The surface that this nanobody covered on Gar1, an H/ACA RNA-protein complex protein from Stygiolobus, was made up mainly of the N-terminal strand and a nearby loop. All structures here were predicted, and each effect was judged from a computed assessment of the interface, with nothing measured.

Target sequence: MTKIRLLETGNFYKISLGNKWLLEGKREIDYSKYNYIGKIIVTESGKRIAKVLDIIGNVNRPFILAEPLTNEKPTGKLFIEIVERKKGGRRK

Starting nanobody: EVQLVESGGGLVQAGGSLRLSCAASGSISRINTMGWYRQAPGKQRVVVASIKSDGSTYYSNSVKGRFTISRDNAKNTVYLQMNSLKPEDTAVYYCWLLDSELIQYWGQGTQVTVSS

This is the structural model for those sequences.
């Protein structure tokens, strides 16, 4: 059984150059510990709305640059899908 | 460990109906959301419908008005009533569960085939 965790982002911040989305990151997350590029952003209902292009800004104010997959700006909580493998269970 | 068991898939004529069921069992943290995704051949898996613990629902635009999601909290079971089925609804339908720790669980999928 594959486990995919949702990692909550911060709020939708603005539309940036080239019609990309900028989402606030969470400063308590160390974004350098995982490759977020290409990962899908979903709503709490499971709707795919964007794809991560880059993590930018600084450690105290990170931002997530994303390619929108929908024409509507998001409302509510947003999440990055993360594949998570539990030690001792996943591969057996 | 969480287990999801789907049932109710099959072959149905266009305009017909099917009811999908999915029961969750095992060591389940409090359930946040249950729902259904589908994946058609050559397409990405997309959400069809979901229902939160507070009863609020989501439907994709392609199924709104035709599909109804419900859940039985006592049985940890989610249902998808699919009416007015179209050939484009043909897909593998996956049960989906999001627990309170934001871990997603997926069933093995059940095939729904809608013939003209």
């Amino acid at each position: 059984m594959t486990k995919i965790r949702l990692l909550e982002t911060g709020n939708f911040y603005k539309i940036s150059l080239g019609n990309k989305w900028l989402l606030e990151g969470k400063r308590e997350i160390d974004y350098s510990k995982y490759n977020y590029i290409g990962k899908i952003i979903v709503t709490e209902s499971g709707k795919r709305i964007a794809k991560v292009l880059d993590i930018i800004g600084n450690v105290n104010r990170p931002f997530i640059l994303a390619e929108p997959l929908t024409n509507e700006k998001p409302t509510g909580k947003l999440f990055i899908e993360i594949v998570e493998r539990k030690k001792g269970g996943r591969r057996k | 460990e969480v287990q999801l068991v789907e049932s109710g898939g099959g072959l149905v004529q266009a305009g017909g109906s099917l009811r999908l069921s999915c029961a969750a069992s095992g060591s389940i943290s409090r359930i946040n959301t249950m729902g259904w995704y589908r994946q058609a051949p050559g397409k990405q898996r997309v959400v069809v419908a979901s229902i939160k613990s507070d009863g609020s629902t989501y439907y994709s635009n392609s199924v709104k008005g035709r599909f109804t999601i419900s859940r039985d909290n006592a049985k940890n079971t989610v249902y998808l009533q699919m009416n007015s089925l179209k050939p484009e609804d043909t897909a593998v339908y996956y049960c989906w569960l999001l627990d309170s720790e934001l871990i997603q669980y997926w069933g093995q999928g059940t095939q729904v085939t809608v013939s003209s």

Numbering runs sequentially along each chain, without an antibody numbering scheme. At the outset, the binder's CDR3 lay along the target strand from K3 to L6, while its CDR2 and framework met the target loop from E44 to K47. Each step mutated the template, meaning the best design up to that point.

## Step 1: N32→Y

The binder's N32, in CDR1, only grazed target E44. With tyrosine there, the modelled interaction got weaker, and the starting design remained the template. The variant could not be placed reliably, so a poor fit of the rigid ring is only a guess.

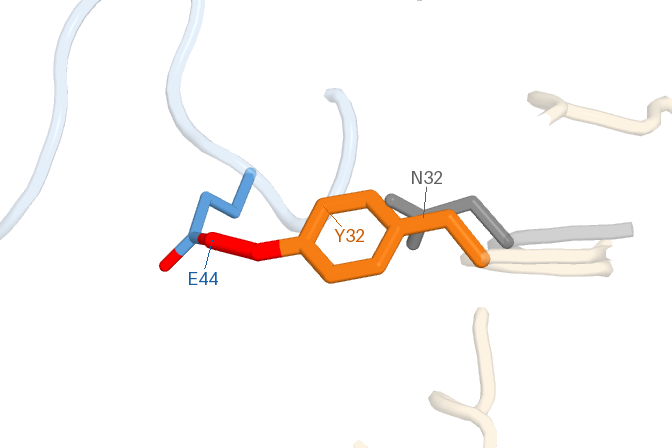
N32→Y beside target E44, with the old side chain gray, the new one orange and target residues blue. These views use one predicted model apiece and draw its polar contacts as dashes; the text goes by what most predictions agree on, which may be fewer bonds.

## Step 2: K52→R

In CDR2, K52 lay against target E44 and formed a salt bridge with it. Arginine weakened the modelled interaction and was dropped. No dependable pose emerged. Since the charge was conserved, the broader guanidinium group may have suited the space less well.

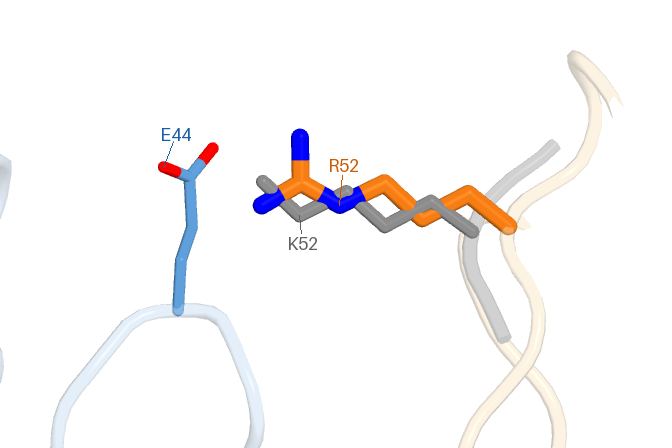
K52→R next to target E44.

## Step 3: T33→I

T33 of CDR1 made only marginal contact with target E44. The modelled interaction was weaker with isoleucine, and the binder's position became uncertain. A small hydroxyl-bearing residue may suit the neighbourhood of this carboxylate better than a larger one.

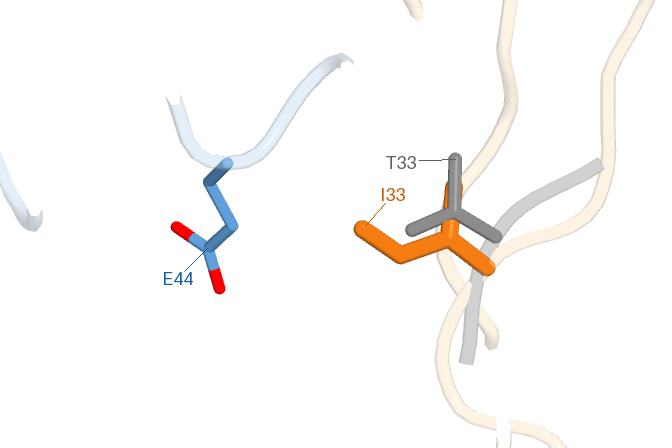
T33→I with target E44.

## Step 4: Q104→N

The CDR3 residue Q104 made a main-chain hydrogen bond with target I4 and rested against target L6. Shortening it to asparagine gave a weaker modelled interaction and no trustworthy pose. The amide was retained, which suggests that reach mattered.

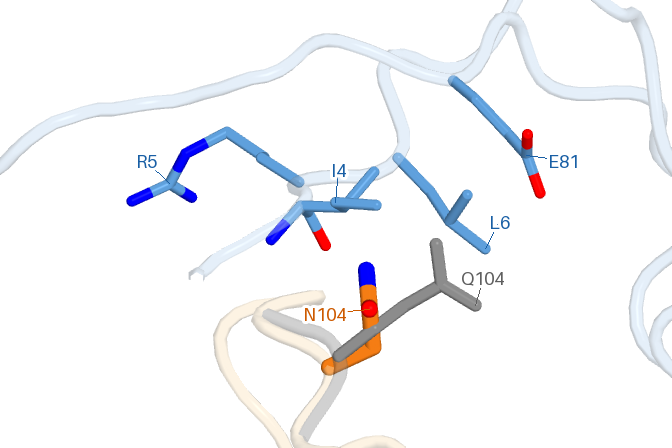
Q104→N, overlaid on the earlier pose, with target I4, R5, L6 and E81.

## Step 5: L102→F

L102, also in CDR3, paired its backbone with that of target L6 and packed against target L6 and F79. Phenylalanine made the modelled interaction weaker. The complex was too uncertain to interpret, though a ring might crowd a spot so close to the paired backbones.

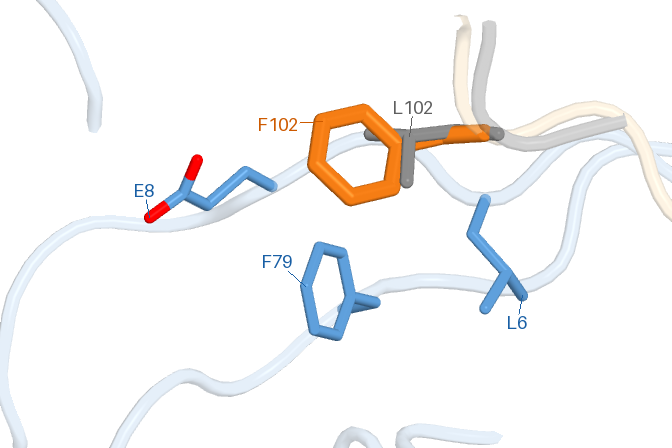
L102→F among target L6, E8 and F79.

## Step 6: W96→Q

At the base of CDR3, W96 lay over target S45 and G46. The modelled interaction weakened with glutamine, and tryptophan stayed in the template. Without a credible pose, there were no contacts to explain the loss.

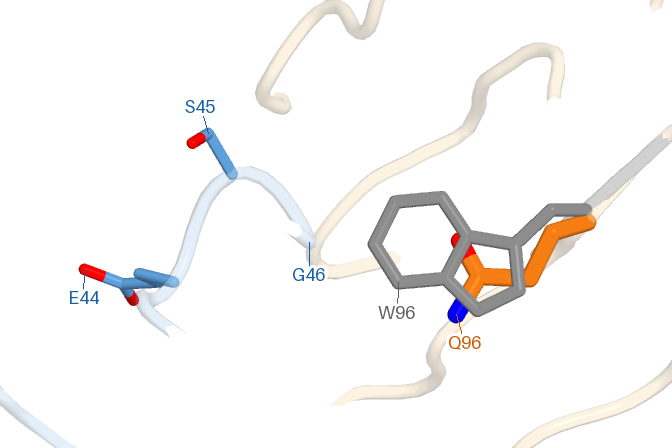
W96→Q, superposed on the earlier pose, with target E44, S45 and G46.

## Step 7: L102→E

This mutation put an acid in place of the leucine that touched target L6 and F79. The result was a weaker modelled interaction, with no settled placement. A carboxylate is costly to bury against nonpolar groups, and nearby target E8 may also have repelled it.

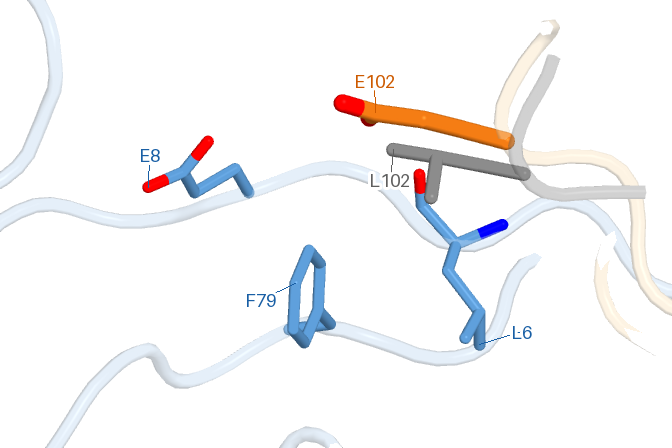
L102→E with target L6, E8 and F79.

## Step 8: Y105→F

Y105, at the end of CDR3, just brushed target K3. Removing its hydroxyl left the modelled interaction about the same, and the template was unchanged. Phenylalanine made no persistent target contact, so the hydroxyl had probably contributed little.

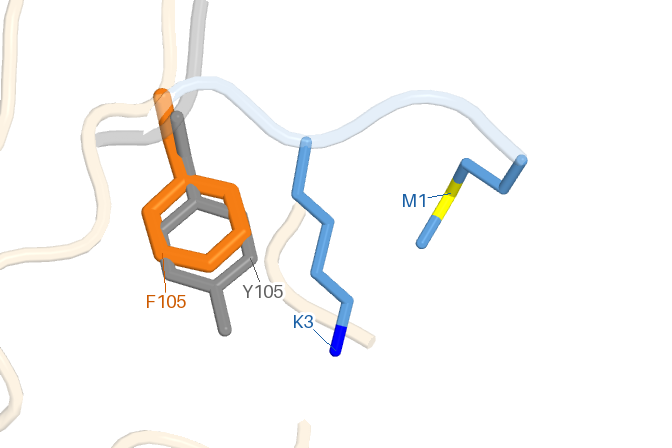
Y105→F near target M1 and K3.

## Step 9: T33→R

Arginine replaced the CDR1 threonine at the fringe of target E44. The modelled interaction got weaker, and no reliable arrangement was found. An opposite charge nearby did not guarantee a gain. Together with isoleucine, this result suggested that the position had little room for larger side chains.

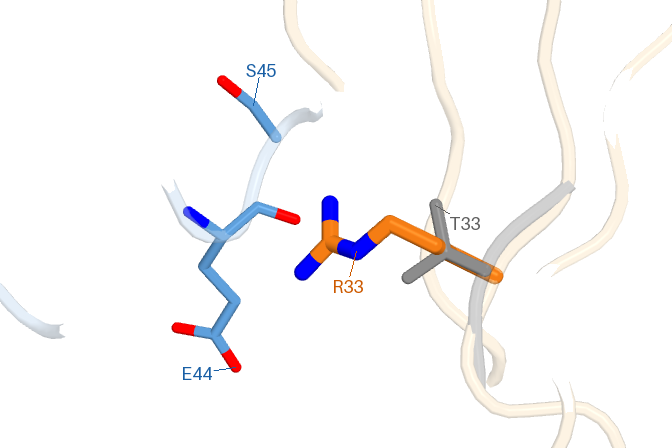
T33→R alongside target E44 and S45.

## Step 10: L102→A

Here the leucine against target L6 and F79 was trimmed to a methyl group. The modelled interaction was essentially unchanged, and leucine was retained.

Alanine kept the backbone bond and both packing partners. Elsewhere, binder W106 gained a main-chain bond to target T2, while binder E1 lost target M1 and binder V47 lost target K47. Position 102 seemed to need backbone pairing and a modest nonpolar group more than leucine's full bulk.

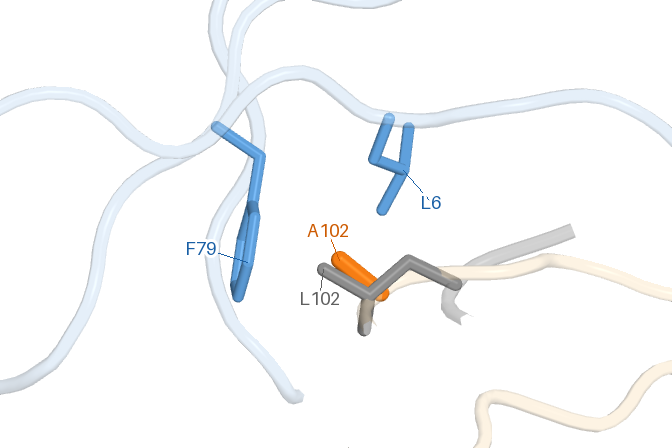
L102→A facing target L6 and F79.

## Step 11: Q104→R

The glutamine that bonded to the backbone of target I4 and touched target L6 became arginine. The modelled interaction got stronger, and this variant became the template.

R104 kept the I4 bond but not the L6 contact. Binder W106 now paired with the backbone of target T2 and packed on T2 and K3, while binder Y37 and S50 lost their hydrogen bonds to the target loop, Y37 also losing its packing on G46. The longer strand pairing may have outweighed those losses, perhaps helped by a positive charge near target E81.

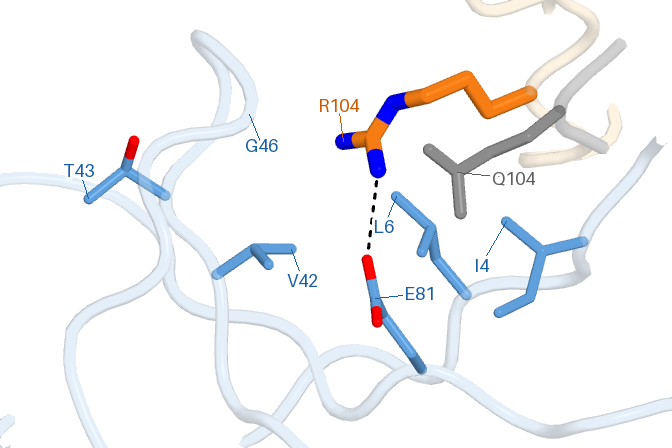
Q104→R with target I4, L6, V42, T43, G46 and E81.

## Step 12: S50→A

In the new template, S50 of CDR2 touched target S45 but no longer hydrogen-bonded to it. Alanine strengthened the modelled interaction and was carried forward.

A50 made the same contact, so the contacts alone did not explain the gain. Possibly it removed the cost of burying a hydroxyl that had no partner on the target.

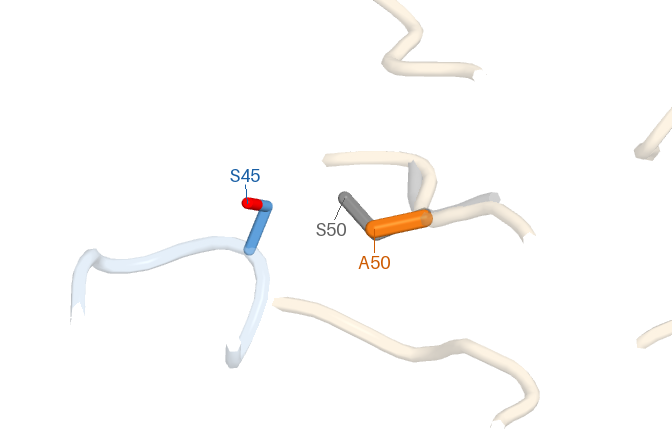
S50→A against target S45.

## Step 13: R104→M

By now, binder R104 packed on target I4, bonded to its backbone and formed a salt bridge with target E81. With methionine, the modelled interaction became weaker, so arginine stayed.

M104 preserved both I4 contacts, and the binder's E1 and W96 picked up target M1 and G46, respectively. The salt bridge was gone, however, suggesting that length without arginine's charged, hydrogen-bonding tip was insufficient.

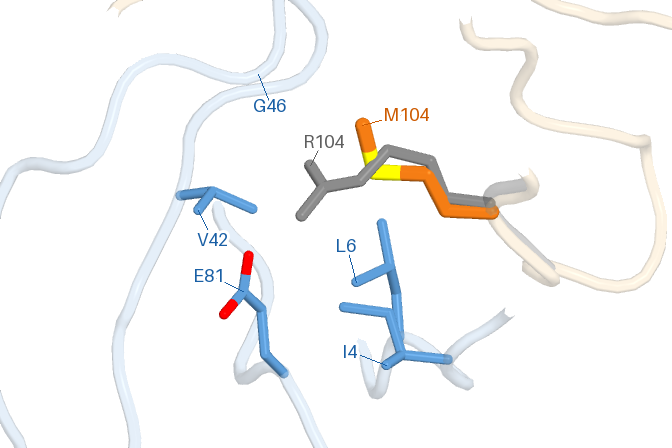
R104→M with target I4, L6, V42, G46 and E81.

## Step 14: L98→F

The CDR3 residue L98 packed against target L6. Phenylalanine made the modelled interaction much weaker and was discarded.

F98 reached target E44 and F79 as well as L6, but binder L102 lost its own contact with F79. The ring probably intruded on its neighbour's space, and touching more residues did not amount to a better fit.

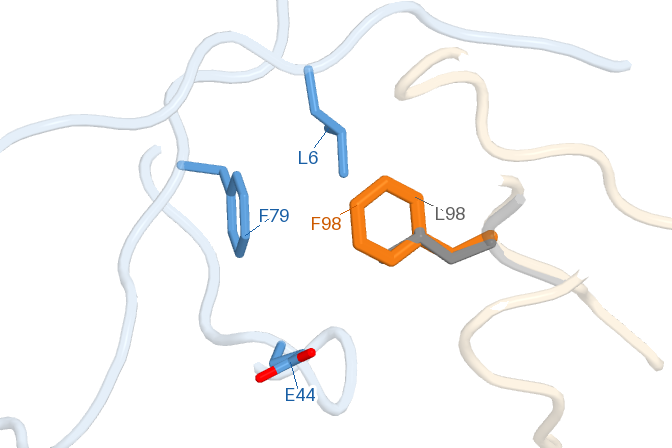
L98→F among target L6, E44 and F79.

## Step 15: Y105→D

In this template, binder Y105 rested against target K3. The modelled interaction weakened sharply with aspartate, and the pose could no longer be trusted. Since phenylalanine had been tolerated earlier, the ring may have mattered, either for meeting the lysine's aliphatic stem or for supporting CDR3.

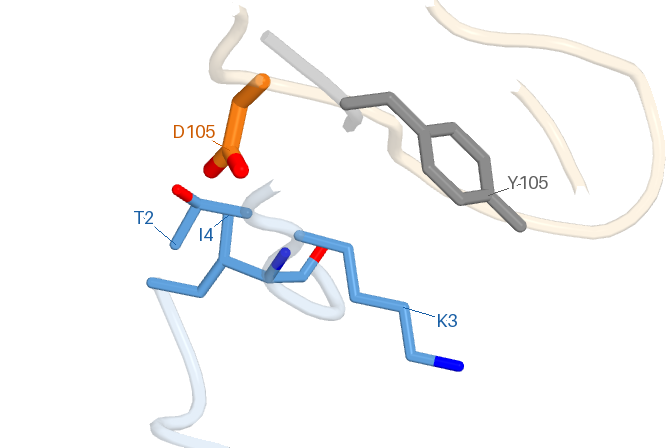
Y105→D, placed on the earlier pose, with target T2, K3 and I4.

## Step 16: W96→S

Binder W96, which now touched only target S45, was replaced by serine. A stronger modelled interaction followed, and the mutation joined the template.

S96 had no lasting target contact itself. However, binder N32 gained a hydrogen bond to target E44, binder Y58 packed on target K47, and binder R104 bonded to the backbone of target T43. A small residue may have let the loop settle closer. Glutamine might have been too long for that, although it was tested before R104 and A50 were present.

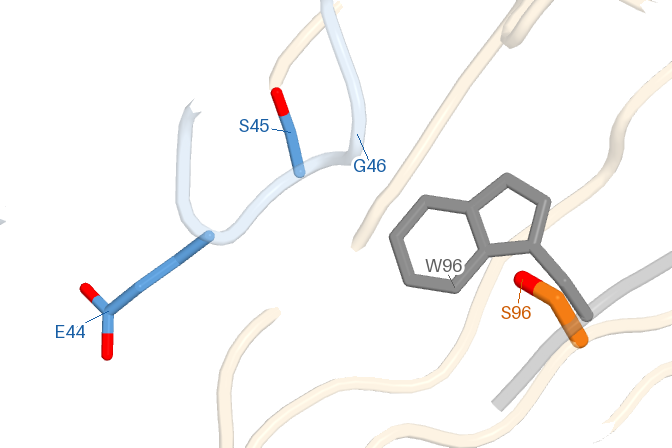
W96→S near target E44, S45 and G46.

## Step 17: L98→N

Asparagine, polar but similar in size, replaced the leucine lying against target L6. The modelled interaction was far weaker, and the template kept leucine.

N98 still touched L6. Binder R104 regained its salt bridge with target E81 but lost its bonds to the target backbone at T43 and E44, and binder N32 lost its bond to E44. Taken with the phenylalanine result, this suggested that position 98 needed both nonpolar character and the right size.

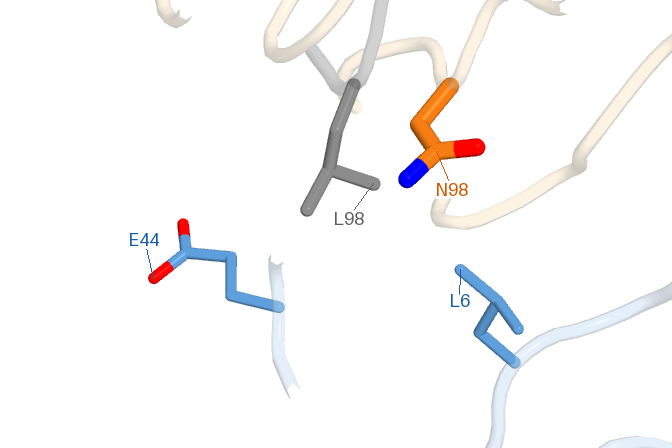
N98 replacing L98 beside target L6 and E44.

## Step 18: R104→Q

This step restored the original glutamine where binder R104 paired with target I4 and hydrogen-bonded to the target backbone at T43 and E44. The modelled interaction got much weaker, with no convincing pose, and R104 was kept. Glutamine was presumably too short, and had too few donors, to bridge the strand and the loop in this template.

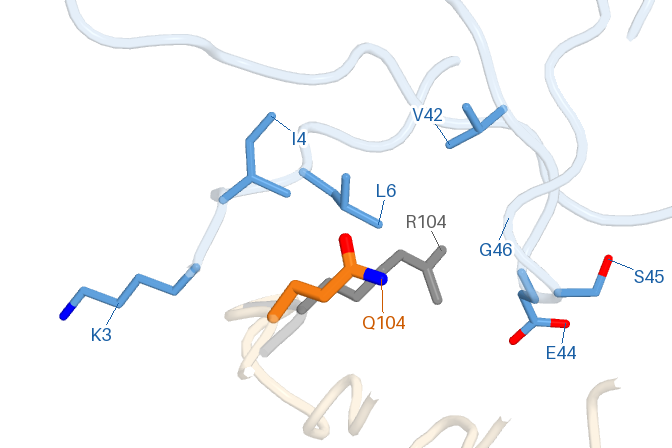
R104→Q, mapped onto the earlier pose, with target K3, I4, L6, V42, E44, S45 and G46.

## Step 19: N32→K

Binder N32 was now hydrogen-bonded to target E44. With lysine, the modelled interaction grew stronger, and the mutation was adopted.

K32 only skimmed E44, and binder T33 took over the hydrogen bond. The binder's framework residues Q44 and R45 reached target R48, through packing and a backbone hydrogen bond, respectively. Meanwhile, binder K52 lost its salt bridge with E44, and binder W106 stopped packing on target T2. The gain may have come from this rearrangement, or from a flexible positive charge near E44, which tyrosine could not offer.

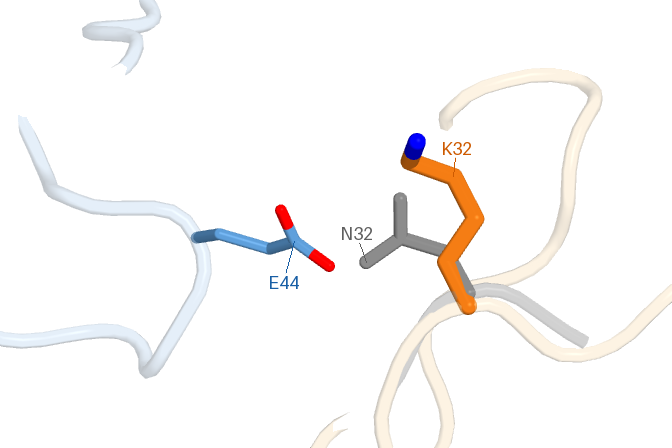
N32→K close to target E44.

## The resulting design

The best design overall carried N32→K + S50→A + W96→S + Q104→R. Its modelled interaction was far stronger than that of the starting nanobody, and its interface was predicted with confidence.

Final nanobody: EVQLVESGGGLVQAGGSLRLSCAASGSISRIKTMGWYRQAPGKQRVVVAAIKSDGSTYYSNSVKGRFTISRDNAKNTVYLQMNSLKPEDTAVYYCSLLDSELIRYWGQGTQVTVSS

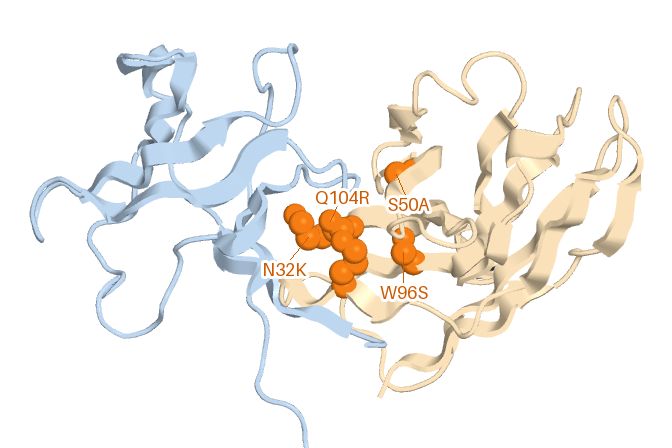
The whole final complex, with the target pale blue, the binder pale orange and side chains that differ from the start as orange spheres.

## What the predictions favored

Along the target strand, the predictions favored backbone pairing of binder positions 102, 104 and 106 with target L6, I4 and T2. Arginine was preferred at 104, where it could also reach the target loop backbone at T43 and E44. The patch formed by target L6 and F79 suited aliphatic side chains: leucine at binder position 98, and leucine or alanine at 102. Beside target K3, binder position 105 accepted either tyrosine or phenylalanine.

Against the target loop, the predictions favored small residues at binder positions 50 and 96, namely alanine and serine. Around target E44, they preferred lysines at binder positions 32 and 52, with threonine at 33 supplying a hydrogen bond.

The binder changes to avoid, on these predictions, were aromatic rings at 32, 98 and 102, acids at 102 and 105, asparagine at 98, glutamine at 96, larger residues at 33 and 52, and the uncharged alternatives tried at 104.